The starting design is an 89-residue minibinder, and its target is an antitoxin Xre/MbcA/ParS-like toxin-binding domain-containing protein from Sphingomonadaceae, possibly just one domain of it.

Target sequence: MRQALAIAPGDVAPESPADFEAIRAAREKTARFRDDMAQRASRMFDRTDVTEMLGVTAVAIKKQRQRRQMLGVPYGAEIPYPAAQLVNGEALPNLKRLLEAFGDTHPWEQLMLLTTPVEGFSAHEETPLAILGRRPDQETLRQLVALVASWAV

Starting design: MSKEEMVKQIVERKEEFLEYLADILEVMRKGGFRDTEEYKALAKIFKKSLISYIKYVEKNVKELDPKEREKVLYKAFSFLERLDKVEKN

Here is the predicted structure of the unmutated complex.
């Protein structure tokens, strides 16, 4: 684990067992958050991973993100890219339509919503990314886009 | 799926995310990590997600039955109080 939550200049040093527990709880909670988001993403790719996988430049990846062709989830100075949006080294078909439908929704919320199972599209719950992956017919796709758009308000 | 069921599902997902972030931020505050870049980044995400949630609730809460509507509105006020703690000392 990176030392993002390690004691840094300005942090109050623990003076009791309770303070020690609070610091440990905070570090664990932050690590759990990153782990949960990584599990939803299947894996997080850094910029180098994505440029190599797609065979494009870093500038091209930035433009794809800006054009809503790919989801990047900014975290501090980094912009990890969820692997769950990719199949065989390419973005899922019609992903752009979902990302556009999200509007100004924060990228972390987009990742969570895209990886949370929804009802009504099959006999079983499926995540929106899984629905895209099975290449649904146009009516199903339209309904999925409409669902995502309803989340963006 | 009915419009009421759709609204309820969306509200629940947004509340789940907000609760997750608020809990992390609270634990980080108690641990003395308020001034870290990690805390500041998560606080920004929480605020933006809460604004989105409030806008969604404001527009759609009428679709819920009165009992569910009251629960959602109460939860929204609870998140606003937590935002104050996130942004203040």

The binder lays its first helix along the target, from Leu147 and Trp151 at one end, past Trp108 and Met112, to the target helix carrying Ala26, Lys29 and Phe33. Its second helix reaches the target's His106, Trp108 and Ser150. All structures and binding outcomes here come from computer prediction, not from measurement. Each variant makes one replacement in the parent sequence, meaning the best design so far, and is compared with it.

## Threonine at position 16

The first variant puts threonine in place of Glu16, a residue of the binder's first helix with no steady hold on the target. Computed binding goes up, and the variant becomes the parent sequence.

Thr16 brushes the target's Met112, and binder Gln9 gains a hydrogen bond to the backbone of target Glu119. The salt bridges from binder Lys14 and Asp23 to target Glu109 and Lys29 disappear. A small, uncharged side chain may sit more comfortably beside methionine than a carboxylate does.

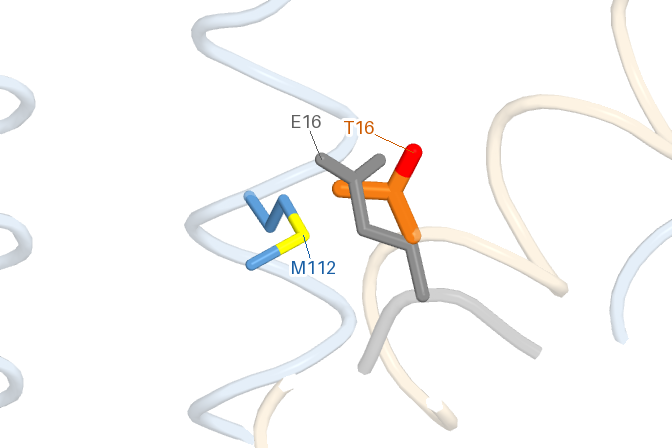
Binder Glu16 (gray, the old side chain) and threonine (orange, the new one) are shown with the target's Met112 (blue). Throughout, dashed lines are the polar contacts of just the one model drawn; the text goes by what most predictions agree on, which may be fewer bonds.

## Lysine at position 1

Lysine goes in place of Met1, at the binder's tip, which grazes the target's Glu119, Gly120 and Phe121. This is a far poorer predicted binder, and Met1 stays.

The model cannot place the variant on the target with confidence. That loop may prefer a nonpolar neighbor, but such faint contacts do not explain so large a drop.

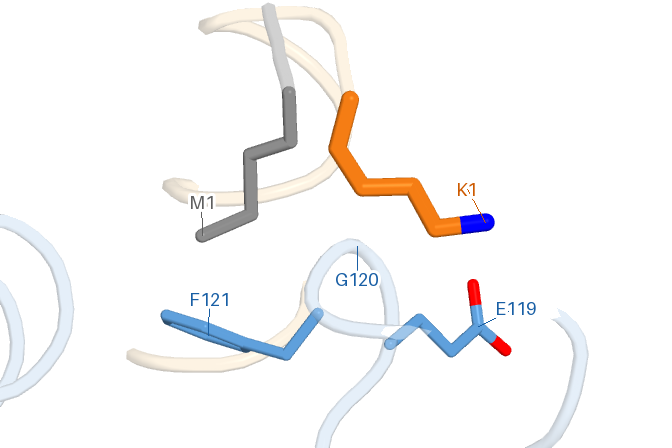
Lysine in place of Met1, laid over the parent's pose, with target Glu119, Gly120 and Phe121.

## Methionine at position 14

Binder Lys14, in the first helix, rests against the target's Trp151 and hydrogen-bonds to its backbone. With methionine in place of Lys14, computed binding goes down sharply, so the lysine remains.

No reliable pose emerges. Methionine is long and greasy enough to lie on a tryptophan ring, but it has no amino group to donate a hydrogen bond, which may be what is missing.

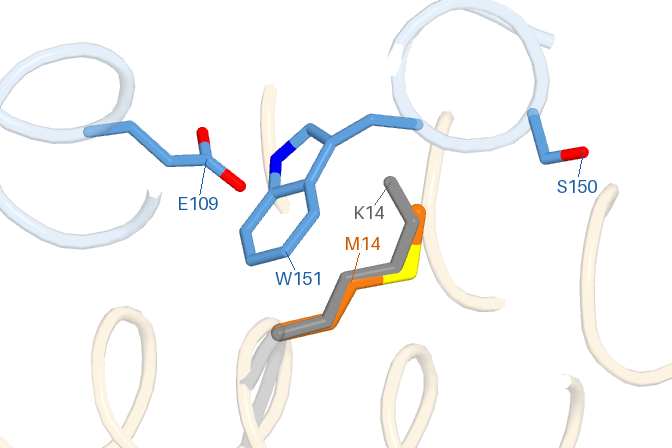
Methionine in place of Lys14, laid over the parent's pose, with target Glu109, Ser150 and Trp151.

## Asparagine at position 23

Next comes asparagine in place of Asp23, a first-helix residue that now only lightly meets the target's Lys29. The replacement is predicted to weaken binding greatly and is dropped.

The binder's placement becomes uncertain. Asparagine keeps the shape of aspartate but loses its charge, so attraction to the target lysine may matter even without a steady salt bridge.

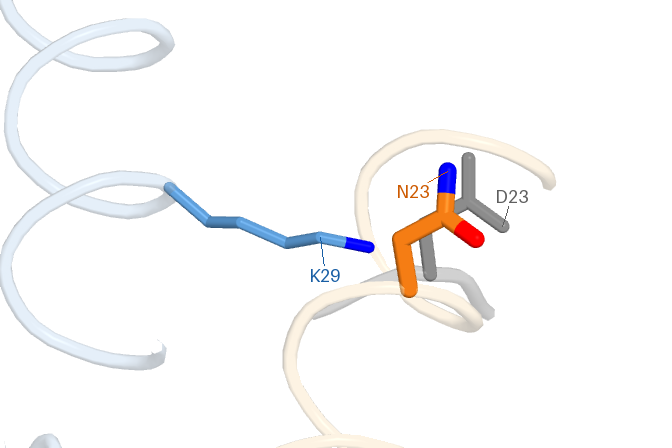
Asparagine in place of Asp23, beside the target's Lys29.

## Alanine at position 31

At the end of the binder's first helix, Gly31 just reaches the target's Ala22 and Ile23. Alanine in place of Gly31 gives a better predicted binder, which becomes the parent sequence.

Ala31 packs against both target residues, although binder Val27 loses touch with target Ala25. The added methyl group probably fills a small nonpolar gap, and alanine also favors a helix more than glycine does.

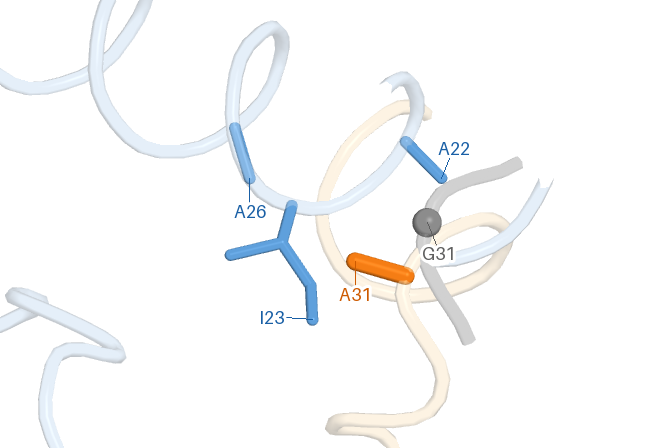
Alanine in place of Gly31, with target Ala22, Ile23 and Ala26.

## Alanine at position 24

This variant has alanine in place of Ile24, a first-helix side chain lying against the ring of the target's Phe33. Computed binding falls a long way, and the isoleucine is kept.

The prediction offers no trustworthy arrangement of the complex. Trimming a branched hydrocarbon to a methyl group probably leaves a hollow beside the target's ring.

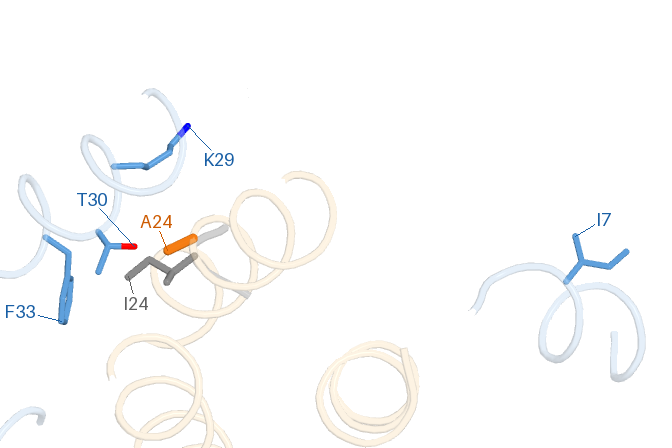
Alanine in place of Ile24, with target Ile7, Lys29, Thr30 and Phe33.

## Lysine at position 45

In the binder's second helix, Ile45 leans on the target's His106. Lysine in place of Ile45 is predicted to weaken binding severely, leaving the parent sequence unchanged.

Here too the model finds no convincing pose. A likely reason is that a flexible, charged side chain is costly to bury where a compact nonpolar one meets the histidine, close to the target's Trp108.

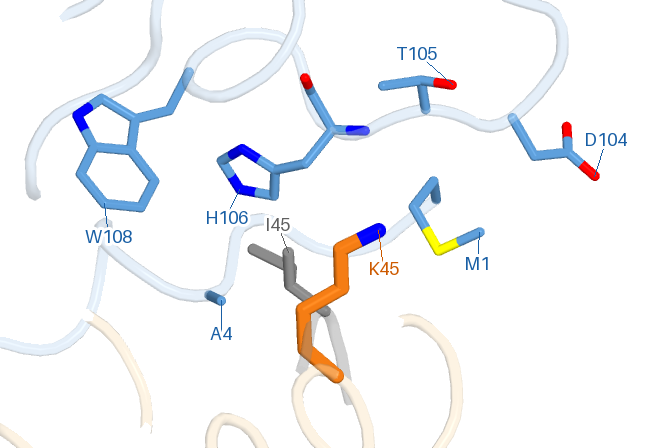
Lysine in place of Ile45, with nearby target residues including Asp104, His106 and Trp108.

## Asparagine at position 20

Asparagine is tried in place of Tyr20, in the middle of the binder's first helix. The tyrosine packs against the target's Phe33, Asp36 and Met112 and hydrogen-bonds to Asp36. The variant is a poorer predicted binder and is set aside.

Asn20 makes no lasting contact, and the binder shifts. Binder Lys14 regains its salt bridge to target Glu109, but Met6 leaves target Leu147 and Gln9 leaves target Val118 and Glu119. Asparagine is probably too short to replace either the ring or its hydroxyl.

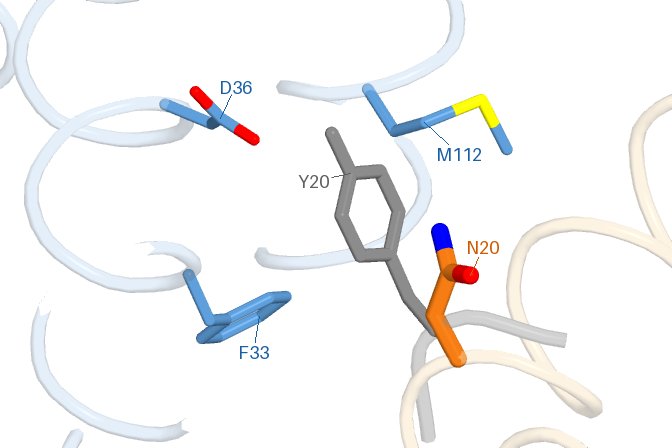
Asparagine in place of Tyr20, with target Phe33, Asp36 and Met112.

## Arginine at position 38

Binder Glu38, in the second helix, lies against the target's Ala6 and Ile7. With arginine in place of Glu38, computed binding goes down, and the glutamate stays.

Arg38 finds no steady partner, and the binder's Phe33 loses contact with target Pro9. A long, positive side chain may be unwelcome near the target's Arg34, though the contacts do not establish this.

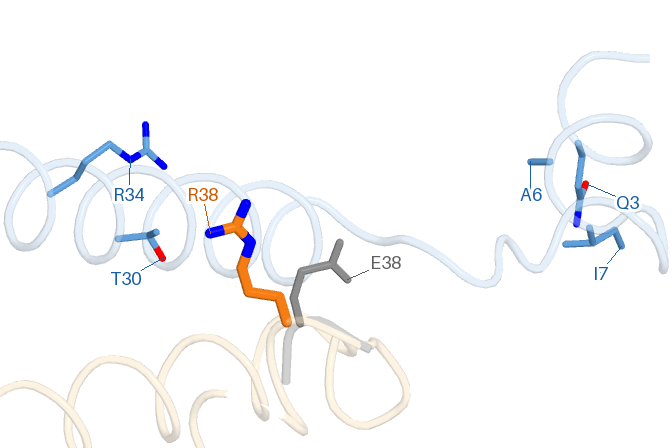
Arginine in place of Glu38, with nearby target residues including Ala6, Ile7 and Arg34.

## Glutamine at position 5

Glutamine goes in place of Glu5, which sits early in the binder's first helix without a consistent target contact. The replacement is predicted to strengthen binding and joins the parent sequence.

Gln5 skims the target's Glu119, while binder Gln9 and Asp23 lose their packing against target Val118 and Lys29. Since so little contact is added, the benefit plausibly comes from removing a negative charge near a target glutamate.

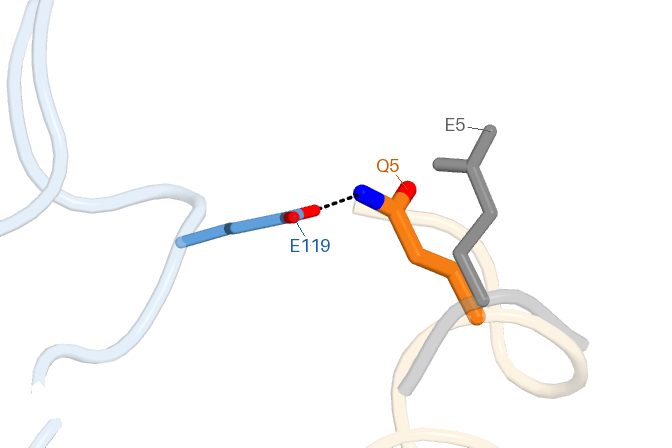
Glutamine in place of Glu5, beside the target's Glu119.

## Methionine at position 21

Leu21, in the binder's first helix, only grazes the target's Phe33 and Trp108. Methionine in place of Leu21 makes a better predicted binder and is carried forward.

Met21 settles against target Phe33, although some packing is lost elsewhere, including that of binder Arg13 on target Trp151. The longer, unbranched side chain may reach the aromatic ring more easily than leucine can.

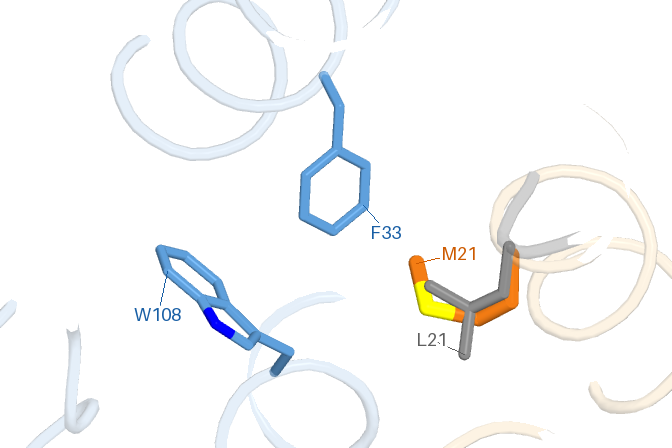
Methionine in place of Leu21, with target Phe33 and Trp108.

## Alanine at position 14

Now alanine goes in place of Lys14, which still packs against the target's Trp151 and bonds to its backbone. The result is a much poorer predicted binder, so lysine is retained.

As with methionine, no dependable pose is found. One replacement keeps a long side chain and the other does not, but both remove the charged amino group. That group therefore seems to be the important part.

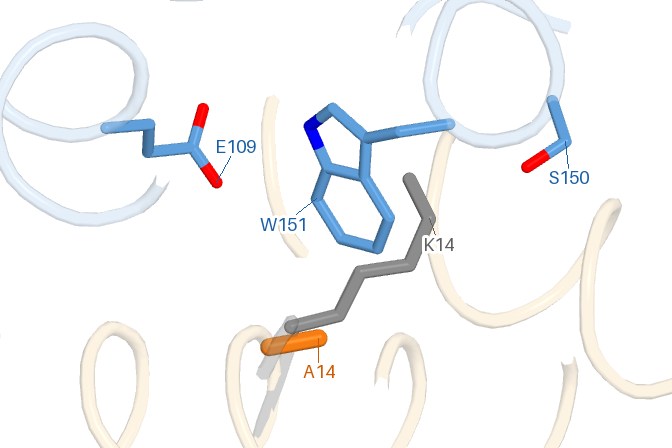
Alanine in place of Lys14, with target Glu109, Ser150 and Trp151.

## Isoleucine at position 13

Binder Arg13, in the first helix, lies on the target's Leu113 and Thr116 and hydrogen-bonds to the backbone of target Pro117. With isoleucine in place of Arg13, computed binding goes up, giving a new parent sequence.

Ile13 gives up the hydrogen bond but packs against target Leu113, Thr116 and Trp151. Farther away, binder Lys48 gains a salt bridge to target Asp104. This largely nonpolar patch appears to suit a branched hydrocarbon better than a charged group.

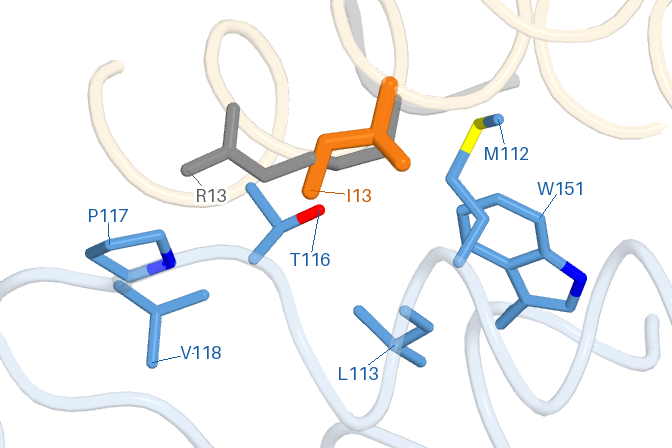
Isoleucine in place of Arg13, with nearby target residues including Leu113, Thr116, Pro117 and Trp151.

## Glutamine at position 44

This variant carries glutamine in place of Lys44, a second-helix residue with no regular target partner. Computed binding is about the same, and the parent sequence stands.

Gln44 also stays clear of the target, which probably explains the indifference. Binder Met21 and Leu42 lose their packing against target Trp108, with no evident cost.

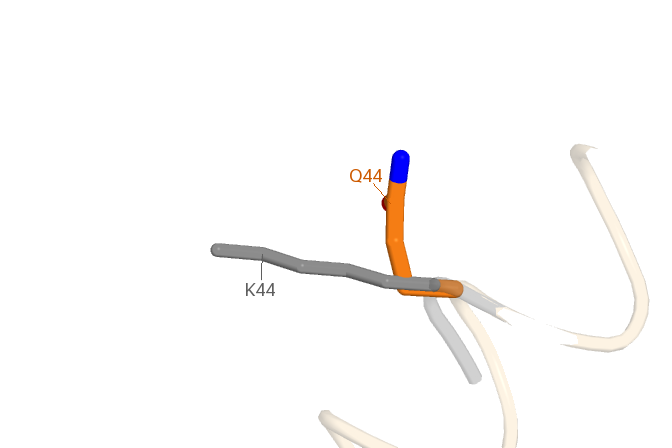
Glutamine in place of Lys44, with no target residue close enough to draw.

## Alanine at position 49

Ser49, in the binder's second helix, hydrogen-bonds to the target's Glu109. Alanine in place of Ser49 leaves predicted binding essentially unchanged and is not adopted.

Ala49 cannot form that bond and makes only glancing contact with the glutamate. The bond may be worth little because water can satisfy the same groups, or alanine's preference for helices may offset its loss.

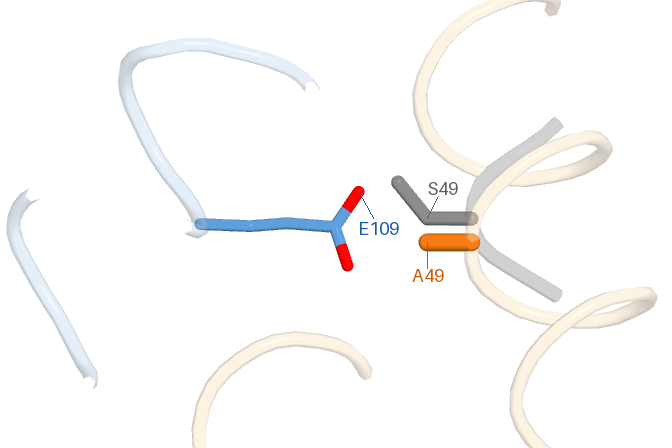
Alanine in place of Ser49, beside the target's Glu109.

## Asparagine at position 38

Asparagine is tried in place of Glu38, which in the present parent sequence has no stable target contact. The variant is neither a better nor a poorer predicted binder to any clear degree, so glutamate remains.

Asn38 packs against the target's Ala8 and hydrogen-bonds to its backbone, so new contacts need not bring a gain. Negative charge seems dispensable here, which suggests that the earlier trouble lay in arginine's size or positive charge.

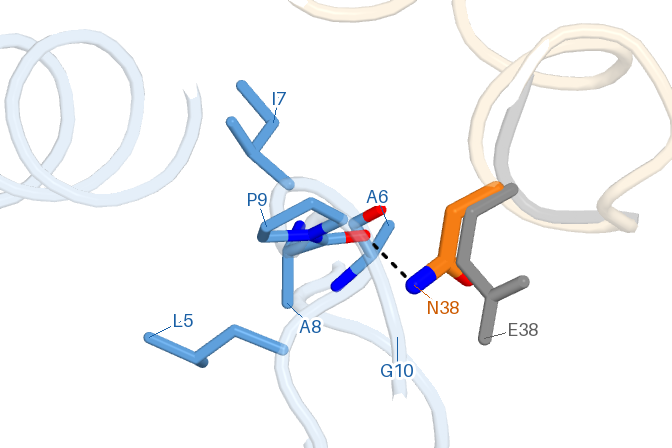
Asparagine in place of Glu38, with the target segment from Leu5 to Gly10, including Ala8.

## Glutamate at position 9

Glutamate goes in place of Gln9, a first-helix residue that packs against the target's Val118 and Glu119 and hydrogen-bonds to the backbone of Glu119. The replacement is predicted to weaken binding markedly and is discarded.

The binder shifts, leaving Glu9 in faint contact with target Thr116 and Pro117. Binder Ile10 leaves target Leu147 and Ile13 leaves target Trp151, while Lys14 recovers its salt bridge to target Glu109. Glutamate lacks glutamine's hydrogen-bond donor and is probably repelled by target Glu119, echoing the result at position 5.

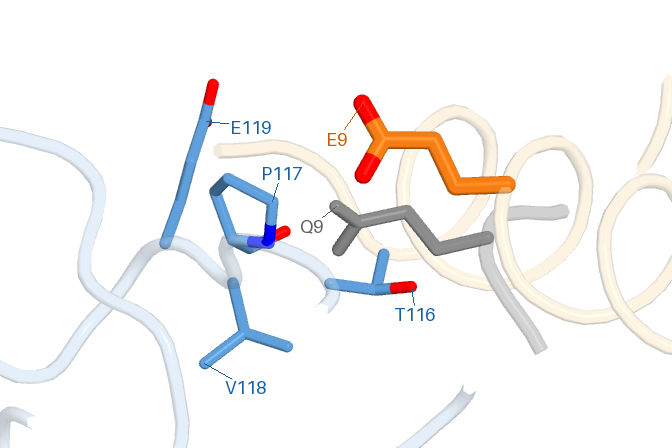
Glutamate in place of Gln9, with target Thr116, Pro117, Val118 and Glu119.

## What the target asks of a binder

The best design overall carries Gln5, Ile13, Thr16, Met21 and Ala31. It is a far better predicted binder than the starting design, and its interface is modelled with confidence.

Final design: MSKEQMVKQIVEIKETFLEYMADILEVMRKAGFRDTEEYKALAKIFKKSLISYIKYVEKNVKELDPKEREKVLYKAFSFLERLDKVEKN

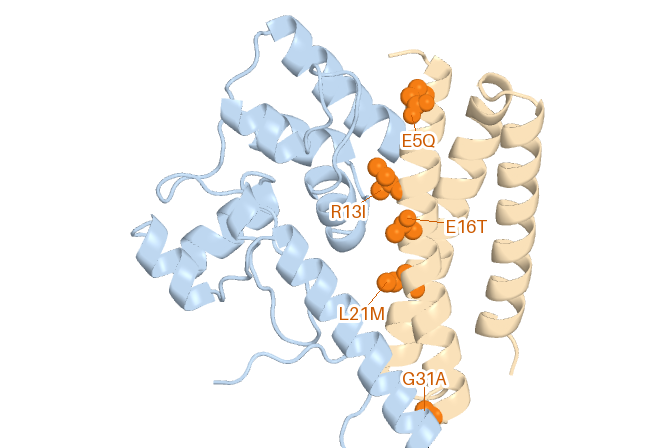
The whole final complex, with the target in pale blue, the binder in pale orange and the side chains that differ from the start as orange spheres.

The predictions favor a mostly nonpolar face on the binder's first helix. Ile13 covers the target's Leu113 and Trp151, while Tyr20, Met21 and Ile24 gather around the target's Phe33. Small side chains suit positions 16 and 31, and isoleucine suits position 45, against the target's His106 and Trp108. Binder Met6, Ile10 and Phe17 also pack in the interface, though no variant tests them.

The favored polar residues are lysine at 14 for the backbone of target Trp151, aspartate at 23 near target Lys29, and neutral glutamines at 5 and 9 beside target Glu119. Positions 44 and 49 tolerate the replacements tried, and position 38 accepts asparagine.

The predictions argue against negative charge near the target's Glu119, lysine at binder positions 1 or 45, arginine at 38, removing the charge of Lys14 or Asp23, and shrinking Tyr20 or Ile24.